# Varying a minibinder against a PRELI/MSF1 protein

The target is a PRELI/MSF1 domain-containing protein from Acari.

Target sequence: MKIWTSEHVFSHPWEKVVTATWRKYPNPLNPAVVGIDVVDRNVANGTLKSQRLISTEWGMPHWACSILGGDKVSYAVEHSEVDARRKCMTLVSKNISFSNEVSIEEKLTYLPHPNKPDATLLKQEAIITVHGIPLSSYFESFISSTISSNAQKGRQALEFVINRMGGNSLEEELHHQVI

Starting binder: SKKKFIKNLKENLKALIDIVSNPEEKFQFKGEKEFVRFYARFLKRDILNVLKDSEVEEKIKEFLKRLKKAKSSKERRKIMKEASKYFLKVLEKQ

In silico complex, binder last:
Amino acid sequence: MKIWTSEHVFSHPWEKVVTATWRKYPNPLNPAVVGIDVVDRNVANGTLKSQRLISTEWGMPHWACSILGGDKVSYAVEHSEVDARRKCMTLVSKNISFSNEVSIEEKLTYLPHPNKPDATLLKQEAIITVHGIPLSSYFESFISSTISSNAQKGRQALEFVINRMGGNSLEEELHHQVI
Amino acid sequence: SKKKFIKNLKENLKALIDIVSNPEEKFQFKGEKEFVRFYARFLKRDILNVLKDSEVEEKIKEFLKRLKKAKSSKERRKIMKEASKYFLKVLEKQ
């Protein structure tokens, strides 16, 4: 088991950062994500709840593909909640592909920065467990490094979207996501 | 640990039930064919390797045979939903 944690500060208001997360893909800065399918989405009491199927094509090393015997596409499920009253967005994801050999649990939390006005704090946590295959600790470290690299790309992709956004309100974007 | 992987499989089966129950905007990338292939591997590799039970293996073979014979997306989704509910119940008794 390996635990990876990271924090990042966006110099943008929480509402703008949250809105940008819904426009993040497709993004040329993170081409590994090849599909996003909304499975369920609803709004109750100012909270947007979403379930998404995430399809990725990882550039896995040839030896990793050989050991796992996997397709080049892997699937994960993401559950997200956006609470506009509390100004809190959480995204929790878990792999479905290779779930007997690999468990990757990720949580992202977006909050207004407690000490910087007009800034957003992103907290990221990943828990990586590899079991029942040779070199499990090496695989855990490889996956952790890949998550770290992809987190950096994801933050860059989000900055790209934020810089191209108009002045849409969070309320307008919530209506678009429900519809 | 085995307990963690059983918990993960239960959560994945619940997610799969939701995925195959929604008739809209499914499989926009890679399509249903790749998803069905993934699902067959999920039963044979993930479910069977955790449960390691001849009765479970027989049920997996039965569901996969029905899935291969299915003629429509609606029929395939119904079979995947039925299988996912069945193995979720088996895992909940662990």
């Amino acid at each position: 088991m390996k635990i990876w944690t990271s924090e990042h500060v966006f110099s943008h208001p929480w509402e703008k950062v949250v809105t940008a997360t819904w426009r993040k893909y497709p993004n040329p800065l993170n081409p590994a994500v090849v599909g996003i399918d909304v499975v369920d989405r609803n709004v109750a009491n100012g909270t947007l709840k979403s379930q998404r199927l995430i399809s990725t094509e990882w550039g896995m090393p040839h030896w990793a593909c050989s050991i796992l015997g996997g397709d080049k596409v892997s699937y994960a499920v993401e559950h997200s909640e956006v609470d506009a009253r509390r100004k809190c967005m959480t995204l929790v994801s878990k792999n479905i592909s290779f779930s007997n050999e690999v468990s990757i649990e990720e949580k992202l939390t977006y909050l207004p920065h407690p000490n910087k006005p007009d800034a957003t704090l992103l907290k990221q946590e990943a828990i990586i467990t590899v079991h029942g295959i040779p070199l499990s600790s090496y695989f855990e470290s490889f996956i952790s490094s890949t998550i770290s690299s992809n987190a950096q790309k994801g933050r860059q992709a989000l900055e790209f979207v934020i810089n191209r956004m108009g002045g849409n309100s969070l309320e307008e974007e919530l209506h678009h996501q429900v519809i | 640990s085995k307990k963690k992987f059983i918990k993960n499989l239960k959560e994945n089966l619940k997610a799969l039930i939701d995925i195959v129950s929604n008739p809209e905007e499914k499989f926009q990338f890679k399509g249903e064919k790749e998803f069905v292939r993934f699902y067959a591997r999920f039963l044979k590799r993930d479910i069977l390797n955790v449960l390691k039970d001849s009765e479970v293996e027989e049920k997996i073979k039965e569901f996969l045979k029905r899935l291969k014979k299915a003629k429509s997306s609606k029929e395939r989704r119904k079979i995947m939903k039925e299988a996912s509910k069945y193995f979720l119940k088996v895992l909940e008794k662990q």

All structures and effects on binding described here are computed predictions, not measurements.

## 1. Asp18→Leu

Asp18, in the binder's first helix, grazes target Val39 and Gln51. What does a hydrophobic side chain do here?

Prediction: A large loss, with no reliable binding pose, so the starting design remains the reference. Such light contacts hardly explain this, though the position may be exposed to water and need polarity.

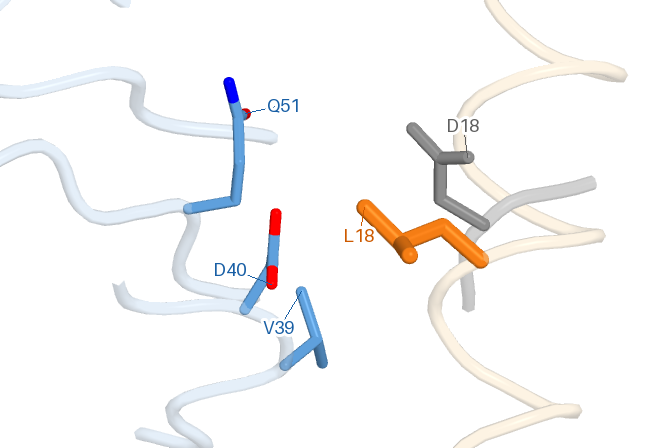
Asp18→Leu beside target Val39, Asp40 and Gln51, with the old side chain gray, the new one orange and target residues blue. Only one of the repeated predictions is pictured each time, with dashes for its possible hydrogen bonds; the text counts only contacts that most of the models share.

## 2. Asn12→Phe

Asn12, in the same helix, hydrogen-bonds to the target's Ser99 and Asn95 backbone and rests against its Ile96. How does an aromatic ring compare?

Prediction: Computed binding goes down sharply, and the binder's placement becomes uncertain. The ring cannot make those hydrogen bonds and is probably too bulky.

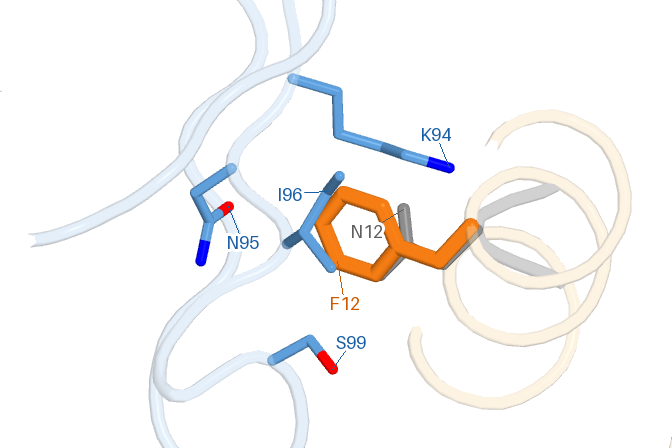
Asn12→Phe, laid onto the reference pose, near target Asn95, Ile96 and Ser99.

## 3. Phe29→Ile

Phe29, in the loop after the binder's first helix, leans on target Val34. What follows from a smaller, branched side chain?

Prediction: Essentially no change, and the reference stays. Ile29 only brushes target Asp37 and Leu53, while binder Phe27 gains contact with target Val38 and Val39, perhaps compensating.

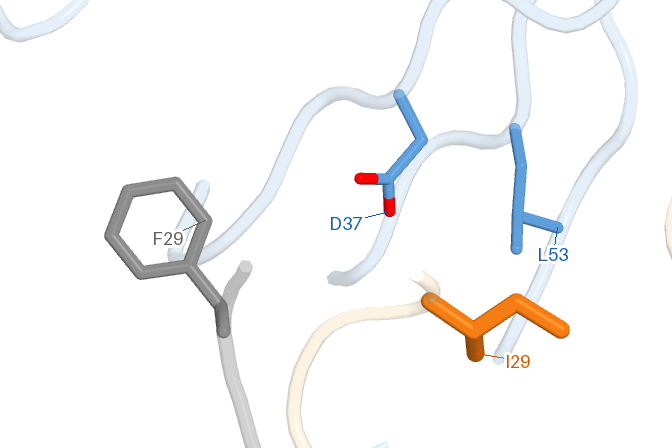
Phe29→Ile near target Asp37 and Leu53, with the old binder laid onto the new pose.

## 4. Phe29→Gly

What if the same phenylalanine, lying against target Val34, loses its side chain altogether?

Prediction: A large gain, making this the new reference. Gly29 skims target Val34, Gly35, Asp37 and Ser55, and binder Asn22 adds a hydrogen bond to the backbone of target Val38. Since isoleucine makes no difference, glycine's flexibility or minimal size may be what lets the loop settle along the target strand.

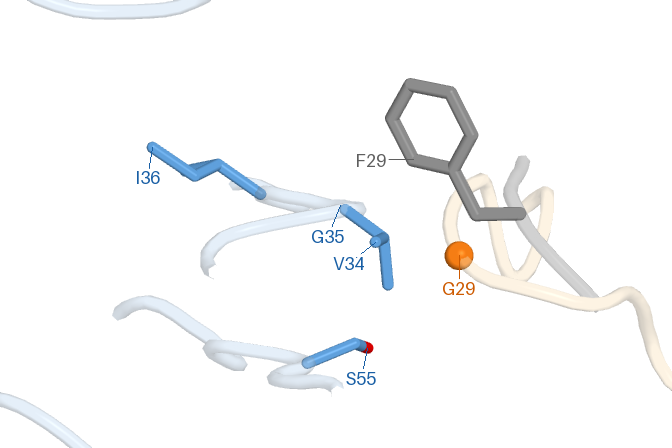
Phe29→Gly with target Val34, Gly35, Ile36 and Ser55.

## 5. Glu25→Met

The binder's loop holds Glu25 against target Asp37, which is also negative. How does methionine fare there?

Prediction: Computed binding goes up, and Met25 joins the reference. It contacts target Asp37 and Val39, probably relieving repulsion while adding hydrophobic contact. Binder Phe27 also reaches target Leu53, although binder Asp46 no longer nestles against target Asn100.

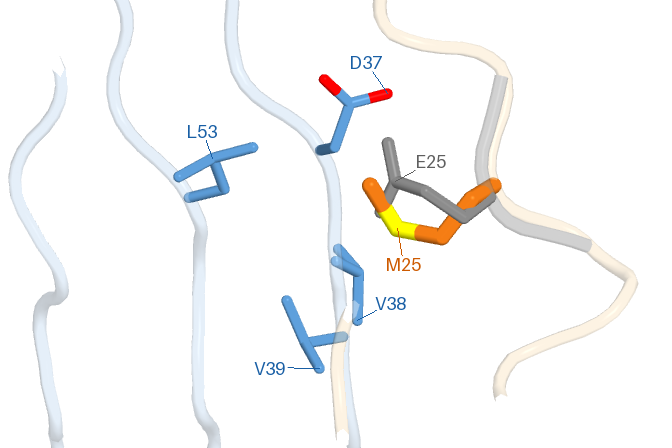
Glu25→Met with target Asp37, Val38, Val39 and Leu53.

## 6. Asp18→Lys

Binder Asp18 still has only glancing contact with target Val39 and Gln51. Does reversing its charge matter?

Prediction: Computed binding holds level, so the reference keeps aspartate. Lys18 brushes those residues and target Asp40, and binder Asp46 regains its contact with target Asn100. Tolerating either charge but not leucine suggests that polarity is what counts.

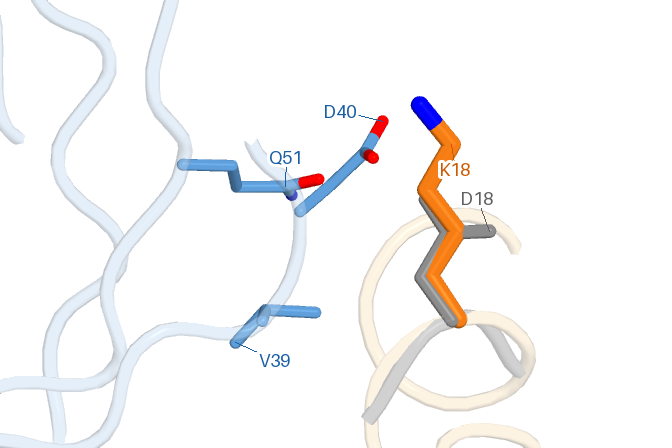
Asp18→Lys beside target Val39, Asp40 and Gln51.

## 7. Phe5→Met + Glu34→Pro + Phe35→Tyr + Phe38→Leu

Phe5, in the binder's first helix, touches target His131. In the second, Glu34 sits near target Asp71, Phe35 meets target Leu53 and Tyr75, and Phe38 covers target Tyr75, Ile96 and Ser97. What happens when all four change?

Prediction: The variant takes a large loss and has no dependable pose. Proline may disturb the helix, and replacing the phenylalanines may spoil the fit around target Tyr75, but no single mutation can be blamed.

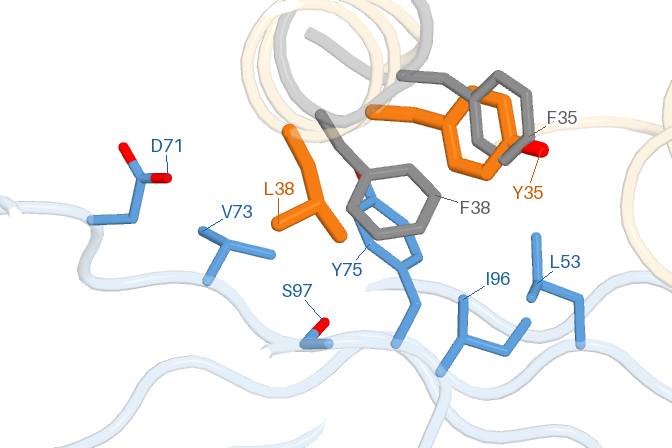
Phe38→Leu and Phe35→Tyr among target Leu53, Tyr75, Ile96 and Ser97.

## 8. Phe5→Leu + Asp18→Lys + Met25→Val + Glu34→Met

In the reference, Phe5 contacts target His131, Asp18 grazes target Val39 and Gln51, Met25 lies on target Asp37 and Val39, and Glu34 faces the like charge of target Asp71. Where does this combination lead?

Prediction: A gain, and all four mutations enter the reference. Leu5 meets target Asn100, Lys18 and Val25 keep their predecessors' partners, and Met34 rests on target Asp71 and Val73.

Elsewhere, binder Lys26 gains a backbone hydrogen bond to target Asp37, and binder Arg41 a salt bridge to target Glu101, while binder Asn22 and Asp46 lose hydrogen bonds to target Val38 and Ser99, respectively. Less repulsion at position 34 is a plausible contributor, but its effect is not isolated.

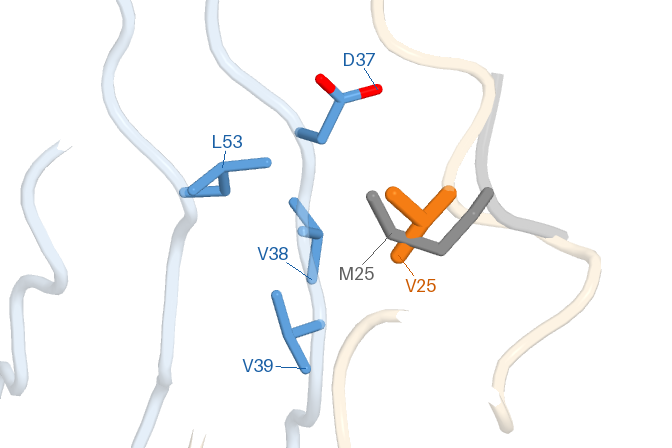
Met25→Val with target Asp37, Val38, Val39 and Leu53.

## 9. Ile19→Glu

From the binder's first helix, Ile19 presses against target Val39 and Leu53. What does a carboxylate do in its place?

Prediction: Computed binding falls steeply, and no convincing pose emerges. A charge probably gives up water against this hydrophobic patch and gets little in return.

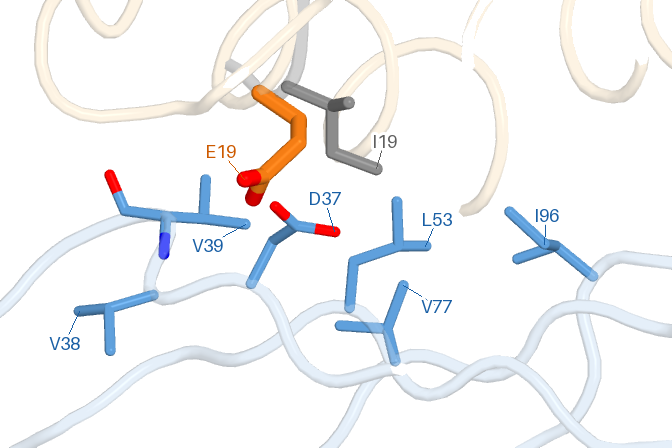
Ile19→Glu, laid onto the reference pose, near target Asp37, Val39, Leu53 and Val77.

## 10. Lys18→Gln

Binder Lys18 is in faint contact with target Val39 and Gln51. How does a neutral amide compare?

Prediction: Neither gain nor loss, so Lys18 stays. Gln18 hydrogen-bonds to target Gln51, and the backbones of binder Gly29 and target Val34 pair up. These bonds may merely replace ones to water.

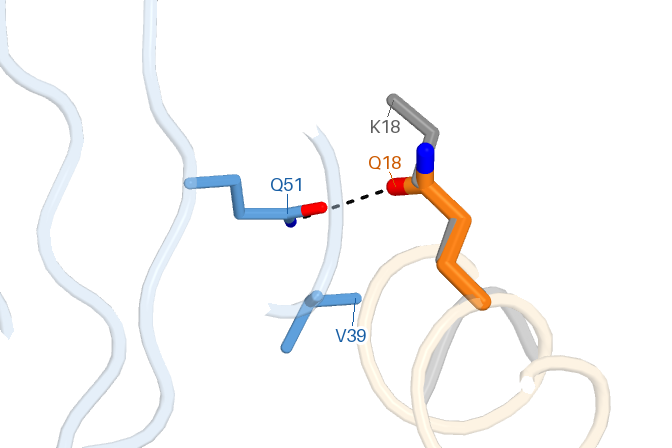
Lys18→Gln beside target Val39 and Gln51.

## 11. Arg41→Asn

Arg41, in the binder's second helix, hydrogen-bonds to the backbone of target Leu68 and Gly69, lies against target Phe98 and forms a salt bridge with target Glu101. What comes of shortening it?

Prediction: Computed binding is about the same, and the reference keeps arginine. Asn41 retains just a light touch on target Gly69, so the contacts do not explain the result.

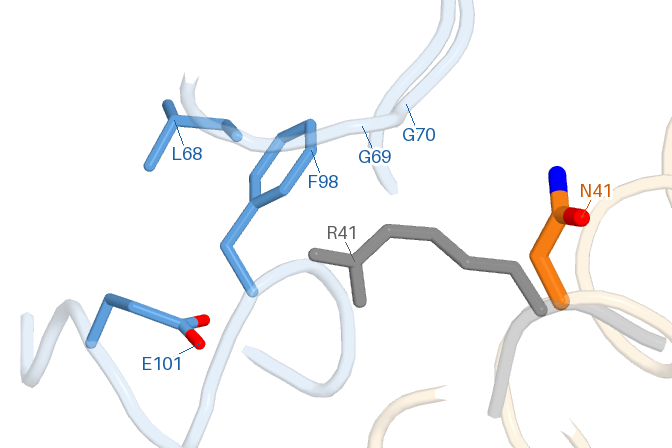
Arg41→Asn with target Leu68, Gly69, Phe98 and Glu101.

## 12. Gln28→Asn

Gln28, in the binder's loop, lies along target Ile36 and Asp37, its backbone hydrogen-bonded to the latter. Does a shorter amide make a difference?

Prediction: No appreciable change, and Gln28 remains. Asn28 keeps the backbone bond and adds hydrogen bonds to the target's Asp37 and Ile36 backbone, perhaps an even trade for reduced packing.

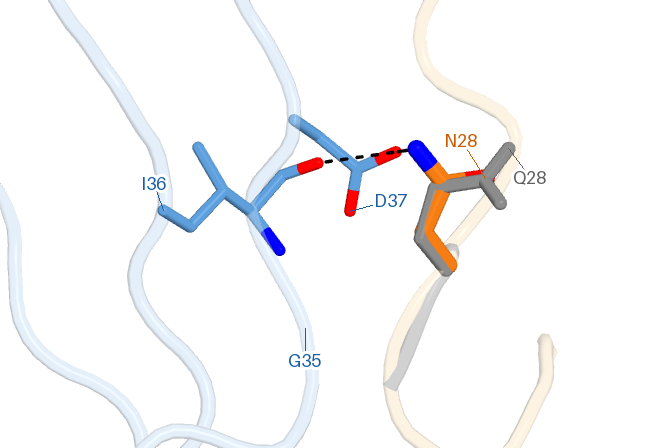
Gln28→Asn beside target Gly35, Ile36 and Asp37.

## 13. Phe35→Ile + Arg45→Thr + Asp46→His + Val50→Ile

Along the binder's second helix, Phe35 contacts target Leu53 and Tyr75, and Arg45 bonds to the target's Leu68 backbone and Glu101. Asp46 touches target Asn100, close to that same glutamate, and Val50 just reaches Asn100. How does this set fare?

Prediction: A large loss. Ile35 keeps target Tyr75 but not Leu53, and Thr45 loses the arginine's bonds. His46 engages target Ser99 and Asn100, and Ile50 stays marginal. Binder Arg41 also trades target Leu68, Phe98 and Glu101 for Asp71. Thinner packing and lost salt bridges to Glu101 may share responsibility.

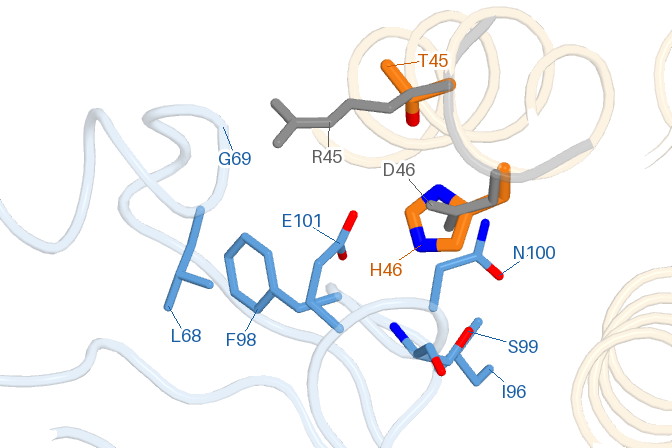
Asp46→His and Arg45→Thr near target Leu68, Ser99, Asn100 and Glu101.

## 14. Gln28→Ser

Binder Gln28 still rests on target Ile36 and Asp37. What about a much smaller polar residue?

Prediction: Computed binding is steady, and the reference stands. Ser28 hydrogen-bonds to the same partners as asparagine. All three residues preserve the backbone bond to target Asp37, which may matter more than the side chain.

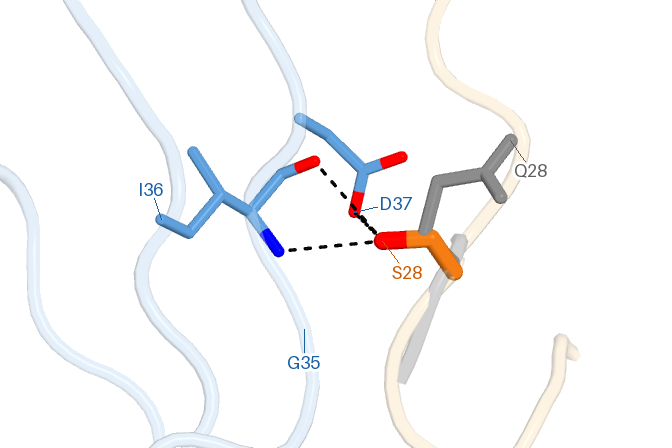
Gln28→Ser beside target Gly35, Ile36 and Asp37.

## 15. Gly31→Tyr + Met34→Leu + Phe35→Val + Asp46→Asn

In the binder, loop residue Gly31 skims target Tyr75, Met34 contacts target Asp71 and Val73, Phe35 meets target Leu53 and Tyr75, and Asp46 adjoins target Asn100 and Glu101. What is the net effect of replacing them?

Prediction: Computed binding goes far down. Tyr31 finds no lasting partner, Leu34 keeps only target Val73, and Val35 scarcely reaches target Tyr75. Asn46 hydrogen-bonds to target Ser99 and Asn100, but binder Gln28 lets go of target Ile36 and Asp37. A displaced loop and the missing ring are plausible causes that cannot be separated.

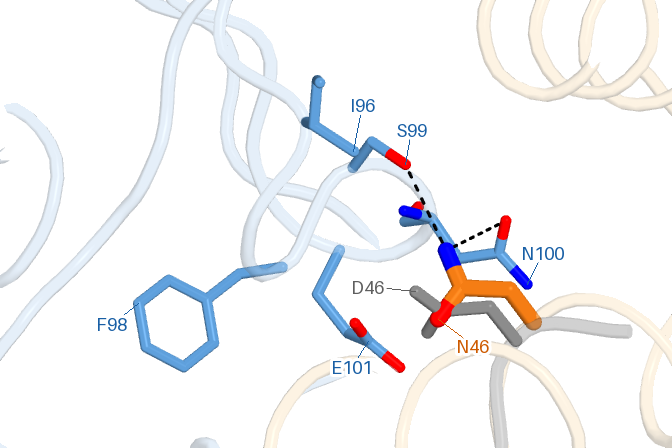
Asp46→Asn near target Ser99, Asn100 and Glu101.

## What this target wants

The best design is variant 8, a large predicted gain over the start, with a confidently modelled interface. It carries Phe5→Leu + Asp18→Lys + Glu25→Val + Phe29→Gly + Glu34→Met.

Final sequence: SKKKLIKNLKENLKALIKIVSNPEVKFQGKGEKMFVRFYARFLKRDILNVLKDSEVEEKIKEFLKRLKKAKSSKERRKIMKEASKYFLKVLEKQ

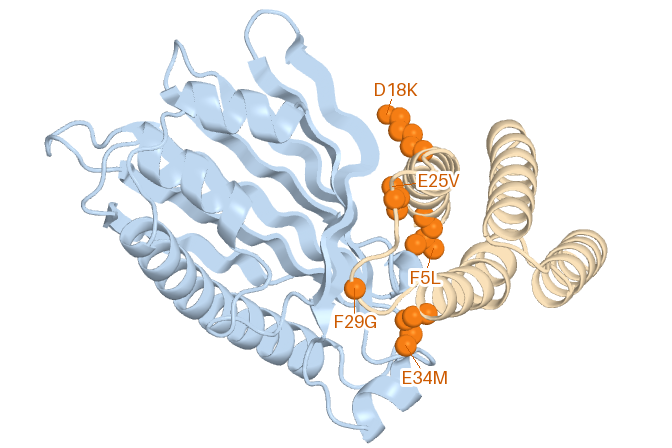
The final complex, with the target pale blue, the binder pale orange and side chains that differ from the start as orange spheres.

In the binder's first helix, the predictions favor a compact hydrogen-bonding residue at 12, facing target Ser99, and a hydrophobic one at 19, against target Val39 and Leu53. Position 18 accepts varied polar residues. Phe12, Leu18 and Glu19 are each strongly disfavored.

In the loop, they favor glycine at 29, a nonpolar residue rather than an acid at 25, and backbone hydrogen bonds to target Asp37. Extra side-chain hydrogen bonds at 28 add little.

In the second helix, they favor keeping Phe35 and Phe38 around target Tyr75, uncharged Met34 beside target Asp71, and Arg45 paired with target Glu101, whereas Arg41 appears replaceable. Apart from Arg41, this evidence comes only from combined mutations, but every variant that replaces Phe35 shows a large predicted loss, which argues for leaving that ring in place.